Mutating a nanobody against a bacterial integron gene cassette protein

The target was a bacterial integron gene cassette protein, or possibly one domain of it. The nanobody's site was a mostly helical surface mixing hydrophobic and charged side chains, bordered by strand and loop residues.

Target sequence: MNMQLLQDIVEREFPDIISSTVLGEVNELRIFLNDGSFMDVWLSLKLNGRYSYHWERRALDNTVYRHDNAPHLKWQSVSTFPKHYHDGSEGNVTASYISDDPEMAVREFLLFVRETVTLRNE

Starting nanobody, numbered sequentially rather than by an antibody scheme: QVQLVESGGALVQPGGSLRLSCAASGFTLGGYSVRWYRQAPGKEREWVAGILMFLNIPSYEDSVKGRFTISRDDARNTVYLQMNSLKPEDTAVYYCAATDAWESTTREEYAYWGQGTQVTVSS

The predicted pose of the binder on its target:
């Protein structure tokens, strides 16, 4: 559980897309992005290994992207259950291959953010 | 030593299908962003589809969404572009490119490019 470490990693490695970050009270990190969207990183203090990585874009283009491993029954057919990925909207759910190591996962998801922003500018 | 090679381009009739391959040698695609571009005569190269290999997340340009599908074979170190319901406007040279996403913030962006494969859709 190293939210300060995650904060340091993302600010050091992704200054090209991050405008600022804020540590939350319940093991949460908010990463504000240059395009006005944000990513919320949450790691459960009570449920070991439970996480959520959420990229919030509804104010920009009405989309959301999220990797989480909450074992909701409606997603039990997803091949990576309980891990699942909300791809562009809450209801569009597919397999999630994000790392279970938070340091790697935050990097992976920010790389996805960078890729997505790059392709939209092309 | 390091190489990307596209293959599978052909002449097909409208409504037909093709599968393009992008095979890598000298490096492993698993840490890369693999993208397909196309360039028709007299036009600028345009992005068609891509896959972020380490997350297994494909993406598609709007005009090909639902018709084109990216897949992969990690044992062959190859990415495929399945193209269905082909139209004359899909006629172009198709290129694959691989960018090491993990190094993009610390170095000049380097992409490996293939030589291209010709797709012609005509009656």
């Amino acid at each position: 559980m190293n939210m300060q470490l995650l904060q340091d990693i993302v600010e050091r490695e992704f200054p090209d897309i991050i405008s600022s970050t804020v540590l939350g009270e319940v093991n949460e990190l908010r990463i504000f992005l240059n395009d006005g969207s944000f990513m919320d990183v949450w790691l459960s203090l009570k449920l070991n290994g439970r996480y959520s990585y959420h990229w919030e874009r509804r104010a920009l283009d009405n989309t959301v992207y999220r990797h989480d491993n909450a074992p909701h029954l409606k997603w039990q057919s997803v091949s990576t259950f309980p891990k699942h990925y909300h791809d562009g909207s809450e209801g569009n759910v597919t397999a999630s291959y994000i790392s279970d190591d938070p340091e790697m996962a935050v990097r992976e998801f920010l790389l996805f953010v960078r890729e997505t922003v790059t392709l939209r500018n092309e | 030593q390091v190489q990307l090679v596209e293959s599978g381009g052909a002449l097909v009739q409208p409504g037909g299908s093709l599968r393009l391959s992008c095979a890598a040698s000298g490096f492993t695609l698993g840490g890369y962003s693999v993208r397909w571009y196309r360039q028709a005569p007299g036009k600028e190269r345009e992005w068609v589809a891509g896959i972020l290999m380490f997350l297994n997340i494909p993406s598609y340009e709007d005009s090909v969404k639902g018709r084109f599908t990216i897949s992969r074979d990690d044992a062959r170190n190859t990415v495929y572009l399945q193209m269905n319901s082909l139209k004359p406007e899909d006629t172009a040279v198709y290129y694959c490119a691989a960018t090491d996403a993990w190094e993009s913030t610390t170095r000049e962006e380097y992409a490996y490019w293939g030589q291209g494969t010709q797709v012609t859709v005509s009656s």

All structures and binding changes here were computed, not measured.

At the start, the binder's CDR2 supplied much of the packing: L52 against target F112 and E115, F54 against E108 and L111, L55 against I98 and E108, N56 against Y97, and I57 against Y85 and F112. Binder W102 in CDR3 covered one end of the helical surface, while S33 and R35 in CDR1 and framework W47 met the other. Each variant was compared with its parent, the best design up to that point.

The first variant combined N56->V and I57->L in CDR2, and predicted binding was much weaker. It could not be placed reliably, so the fate of the packing on target Y97, Y85 and F112 was unclear, and neither mutation could be blamed alone.

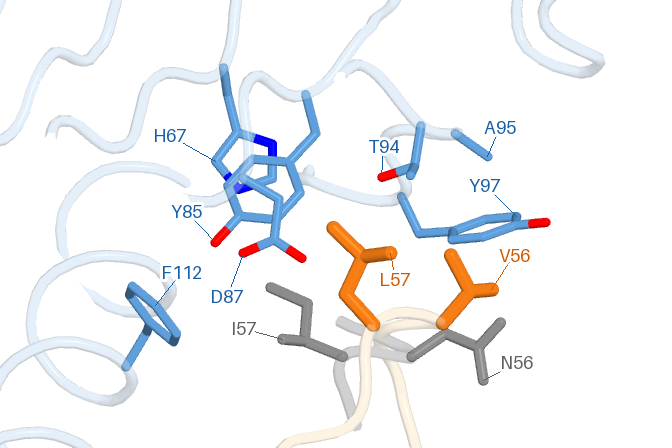
N56->V and I57->L overlaid on the parent's pose near target Y85, Y97 and F112, with old side chains gray, new ones orange and target residues blue. Dashes in these pictures mark polar contacts in a single prediction; only those that persist from model to model count as bonds in the text.

Pairing S33->G with N56->D sent computed binding sharply down and left no trustworthy pose. Glycine removed the hydroxyl at a position that had hydrogen-bonded to target E115, and aspartate added a charge where asparagine had met target Y97. Either could have mattered.

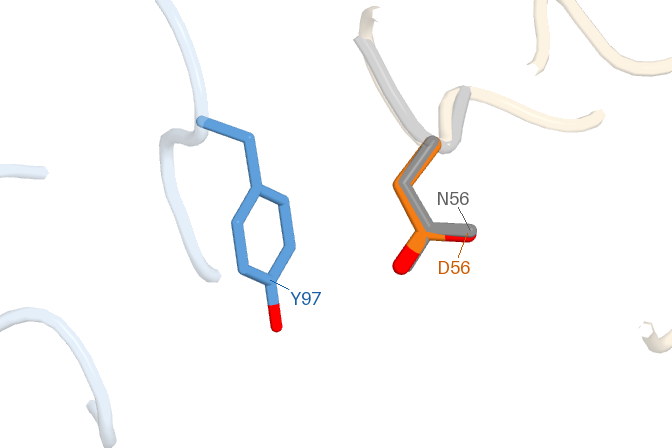
N56->D overlaid on the parent's pose beside target Y97.

With A101->L in CDR3, predicted affinity was higher. Alanine had only grazed target L111 and R114, whereas leucine packed against L111 and E115. The larger hydrophobic side chain probably filled spare room along the helix. This variant became the parent.

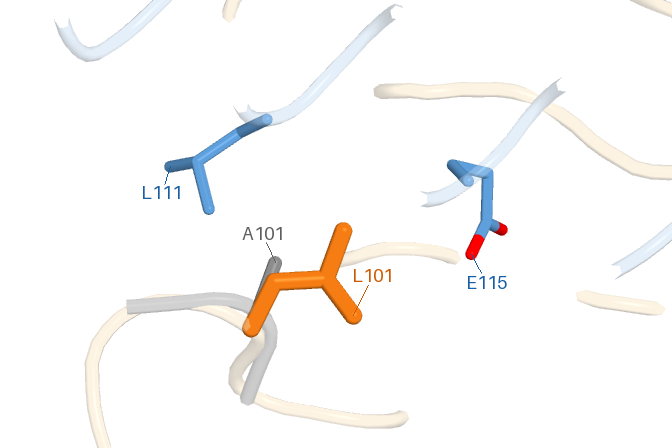
A101->L with target L111 and E115.

L55->V in CDR2 was predicted to destabilize the complex greatly. Leucine had reached both target I98 and E108, but valine kept only E108. Being a carbon shorter, it apparently fell short of a useful hydrophobic contact.

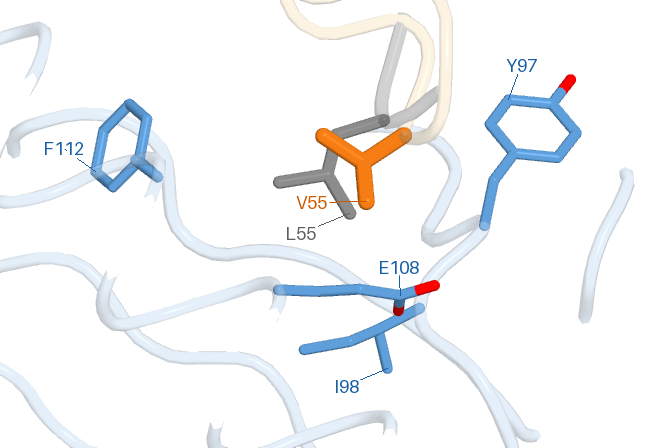
L55->V among target Y97, I98, E108 and F112.

After R35->T in CDR1, predicted binding was far weaker. The parent's arginine formed a salt bridge with target E115 and lay against L119. The variant's placement was uncertain, but threonine has neither the charge nor the reach to do the same job.

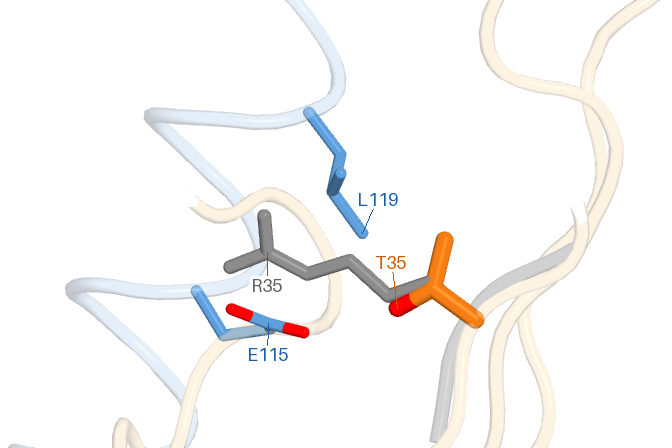
R35->T overlaid on the parent's pose near target E115 and L119.

L55->F lowered predicted affinity a great deal. No dependable pose showed what replaced leucine's packing on target I98 and E108. Taken with the valine result, this suggested that the spot needed a particular size and shape as well as hydrophobicity.

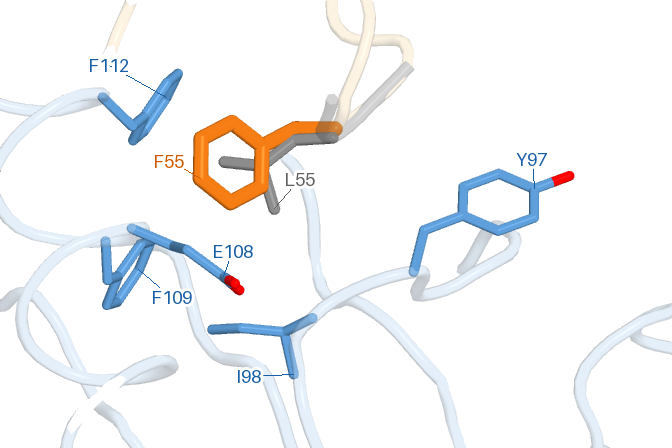
L55->F with target I98, E108, F109 and F112.

Computed binding went up with L52->I in CDR2, and the mutation was carried forward. Both isomers rested on target F112 and E115, so the contacts alone did not explain the gain. Branching closer to the backbone may have improved the fit or steadied the loop.

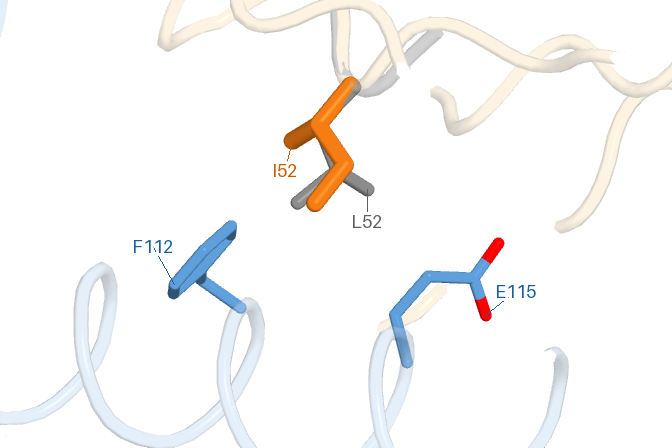
L52->I beside target F112 and E115.

The next variant carried L55->R and W102->L, and its predicted binding was much weaker. It had no reliable placement. Arginine brought a charge to the position facing target I98, while leucine replaced the broad ring covering target M104, R107, E108 and L111. The two effects could not be separated.

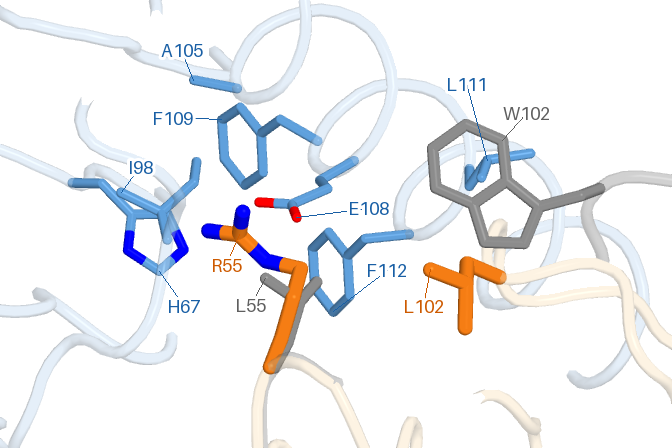
L55->R and W102->L overlaid on the parent's pose near target I98, E108, L111 and F112.

I57->M made predicted affinity far lower. Methionine kept the contacts with target Y85 and F112 and added H67, while elsewhere a hydrogen bond from binder Y37 to target E122 disappeared. The flexible chain may have fitted less snugly than isoleucine, despite touching more of the target.

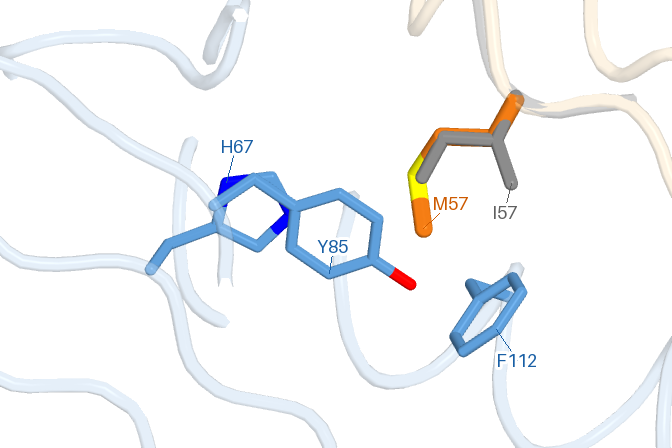
I57->M with target H67, Y85 and F112.

With I52->R, computed binding went down steeply. Isoleucine had packed on target F112 and E115, and the variant could not be positioned with confidence. Although arginine can pair with glutamate, a long charged chain probably suited the space beside F112 poorly.

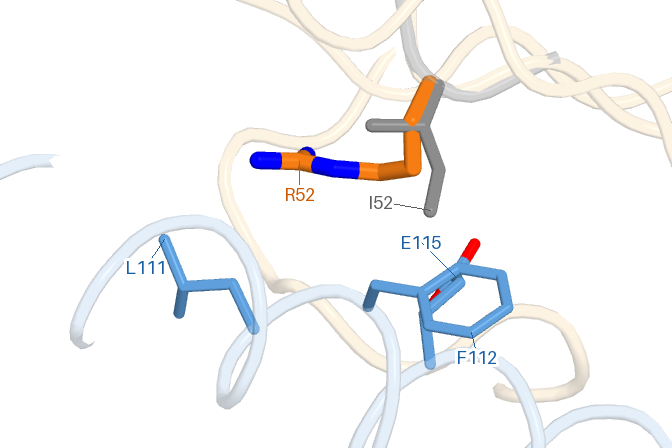
I52->R overlaid on the parent's pose near target L111, F112 and E115.

Together, T99->V and E108->R in the binder's CDR3 were predicted to stabilize the complex, and both joined the parent. Neither position touched the target consistently before or after. However, binder T106 now packed on target D16 and hydrogen-bonded to it, including through the backbone, while the bond from binder Y37 to target E122 was lost. An indirect effect on loop shape seemed plausible, though neither mutation was tested alone.

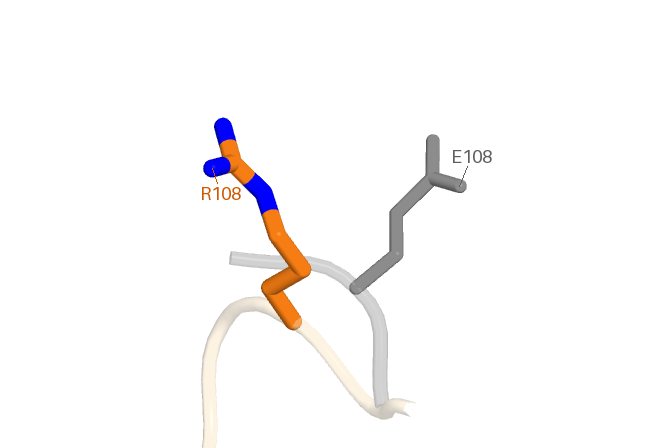
Binder E108->R, with no target residue close enough to draw.

S104->G in CDR3 gave weaker predicted binding. Serine's backbone hydrogen bond to target R114 gave way to a glancing contact, and binder T106 lost its hold on target D16. Glycine's extra flexibility may have loosened this stretch of the loop.

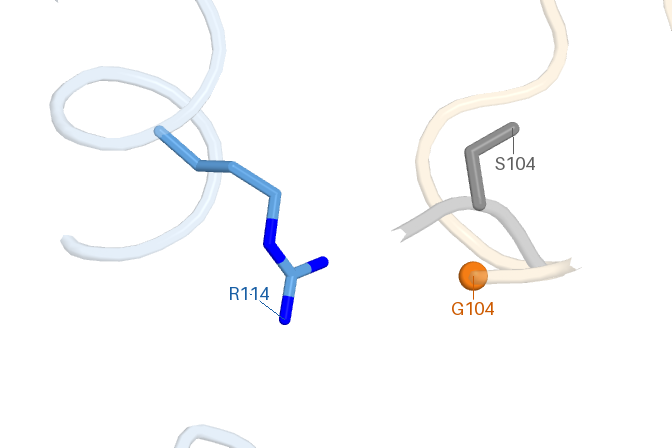
S104->G beside target R114.

W102->F left predicted affinity essentially unchanged, and the parent kept tryptophan. Phenylalanine still packed on target M104 and L111 but gave up R107 and E108. That suggested the hydrophobic part of the patch mattered most, and that a smaller aromatic ring could cover it.

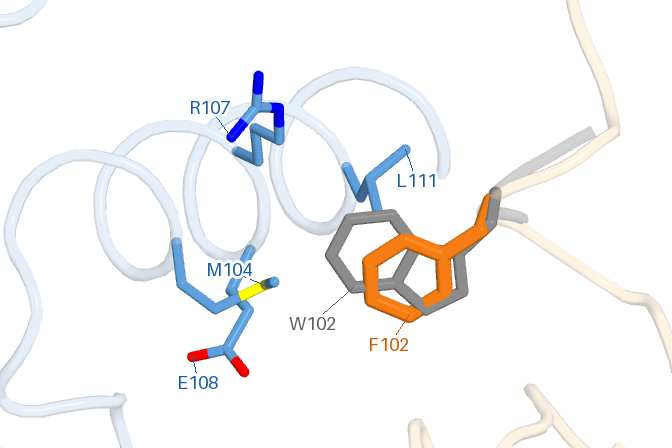
W102->F with target M104, R107, E108 and L111.

Combining L101->A with S104->A drove computed binding far down. Position 101 traded its packing on target L111 and E115 for a backbone hydrogen bond to R114. Position 104 kept its own backbone bond to R114, yet binder T106 came away from target D16. Undoing the earlier leucine gain probably contributed, though the share due to S104->A was unknown.

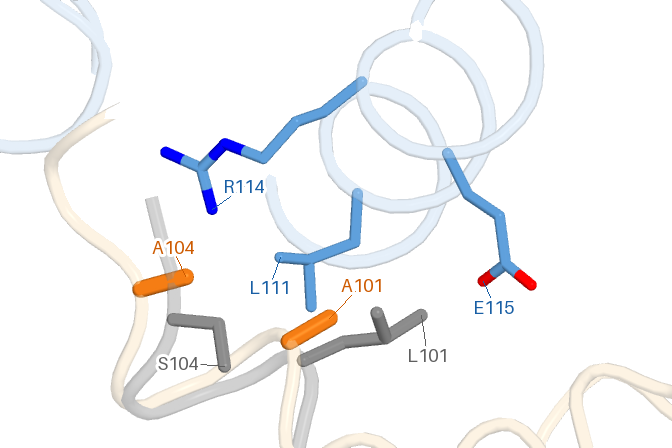
L101->A and S104->A near target L111, R114 and E115.

For W102->I, predicted binding was much weaker. Tryptophan's broad contact shrank to a light touch on target L111, and the hydrogen bonds from binder S104 to target R114 and from binder T106 to target D16 vanished. Since phenylalanine had been tolerated, a flat ring appeared important here, perhaps also for positioning the rest of CDR3.

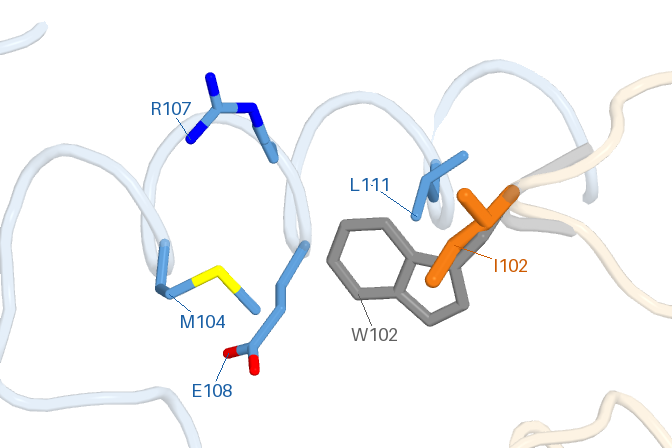
W102->I with target M104, R107, E108 and L111.

L55->N was predicted to destabilize the complex severely. In place of leucine's packing on target I98 and E108, asparagine only brushed Y97, E108 and F112, and binder T106 lost contact with target D16. Asparagine resembles leucine in outline, so its polar amide was the likely problem.

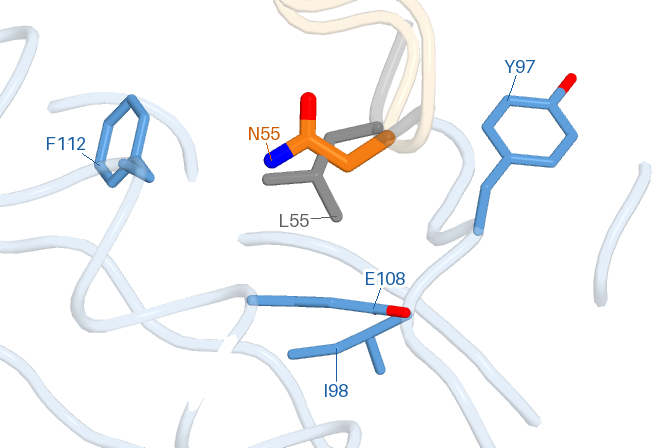
L55->N among target Y97, I98, E108 and F112.

F54->Y in CDR2 lowered predicted affinity. The ring stayed against target E108 but no longer packed on L111. Accommodating the added hydroxyl may have shifted it off that hydrophobic neighbor.

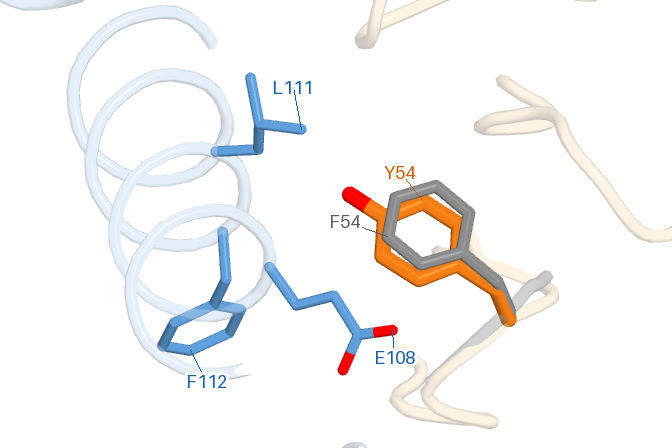
F54->Y beside target E108, L111 and F112.

The best design overall carried L52->I, T99->V, A101->L and E108->R. Its predicted binding was far stronger than the starting nanobody's, and its interface was modelled with confidence.

Final sequence: QVQLVESGGALVQPGGSLRLSCAASGFTLGGYSVRWYRQAPGKEREWVAGIIMFLNIPSYEDSVKGRFTISRDDARNTVYLQMNSLKPEDTAVYYCAAVDLWESTTRREYAYWGQGTQVTVSS

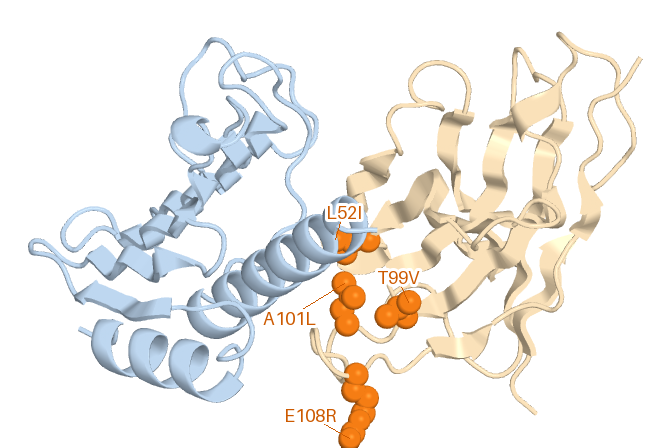
The whole final complex, with the target pale blue, the binder pale orange and side chains that differ from the start as orange spheres.

Overall, the predictions favored closely fitted hydrophobic side chains over target I98, M104, L111 and F112. In the binder's CDR2, that meant isoleucine at 52 and 57, phenylalanine at 54 and leucine at 55, where shorter, bulkier and polar replacements all fared badly. In CDR3, it meant leucine at 101 and an aromatic ring, tryptophan or phenylalanine, at 102.

Around that core, the favored design kept binder S33 and R35 as polar partners for target E115, W47 on target L119 and N56 on target Y97, although only R35 among these was tested alone. Binder S104 and T106 hydrogen-bonded to target R114 and D16, respectively, with the V99 and R108 pair possibly helping indirectly. The predictions argued against shortening R35 to threonine, putting arginine at 52, methionine at 57 or glycine at 104, adding a hydroxyl at 54, or giving up the ring at 102.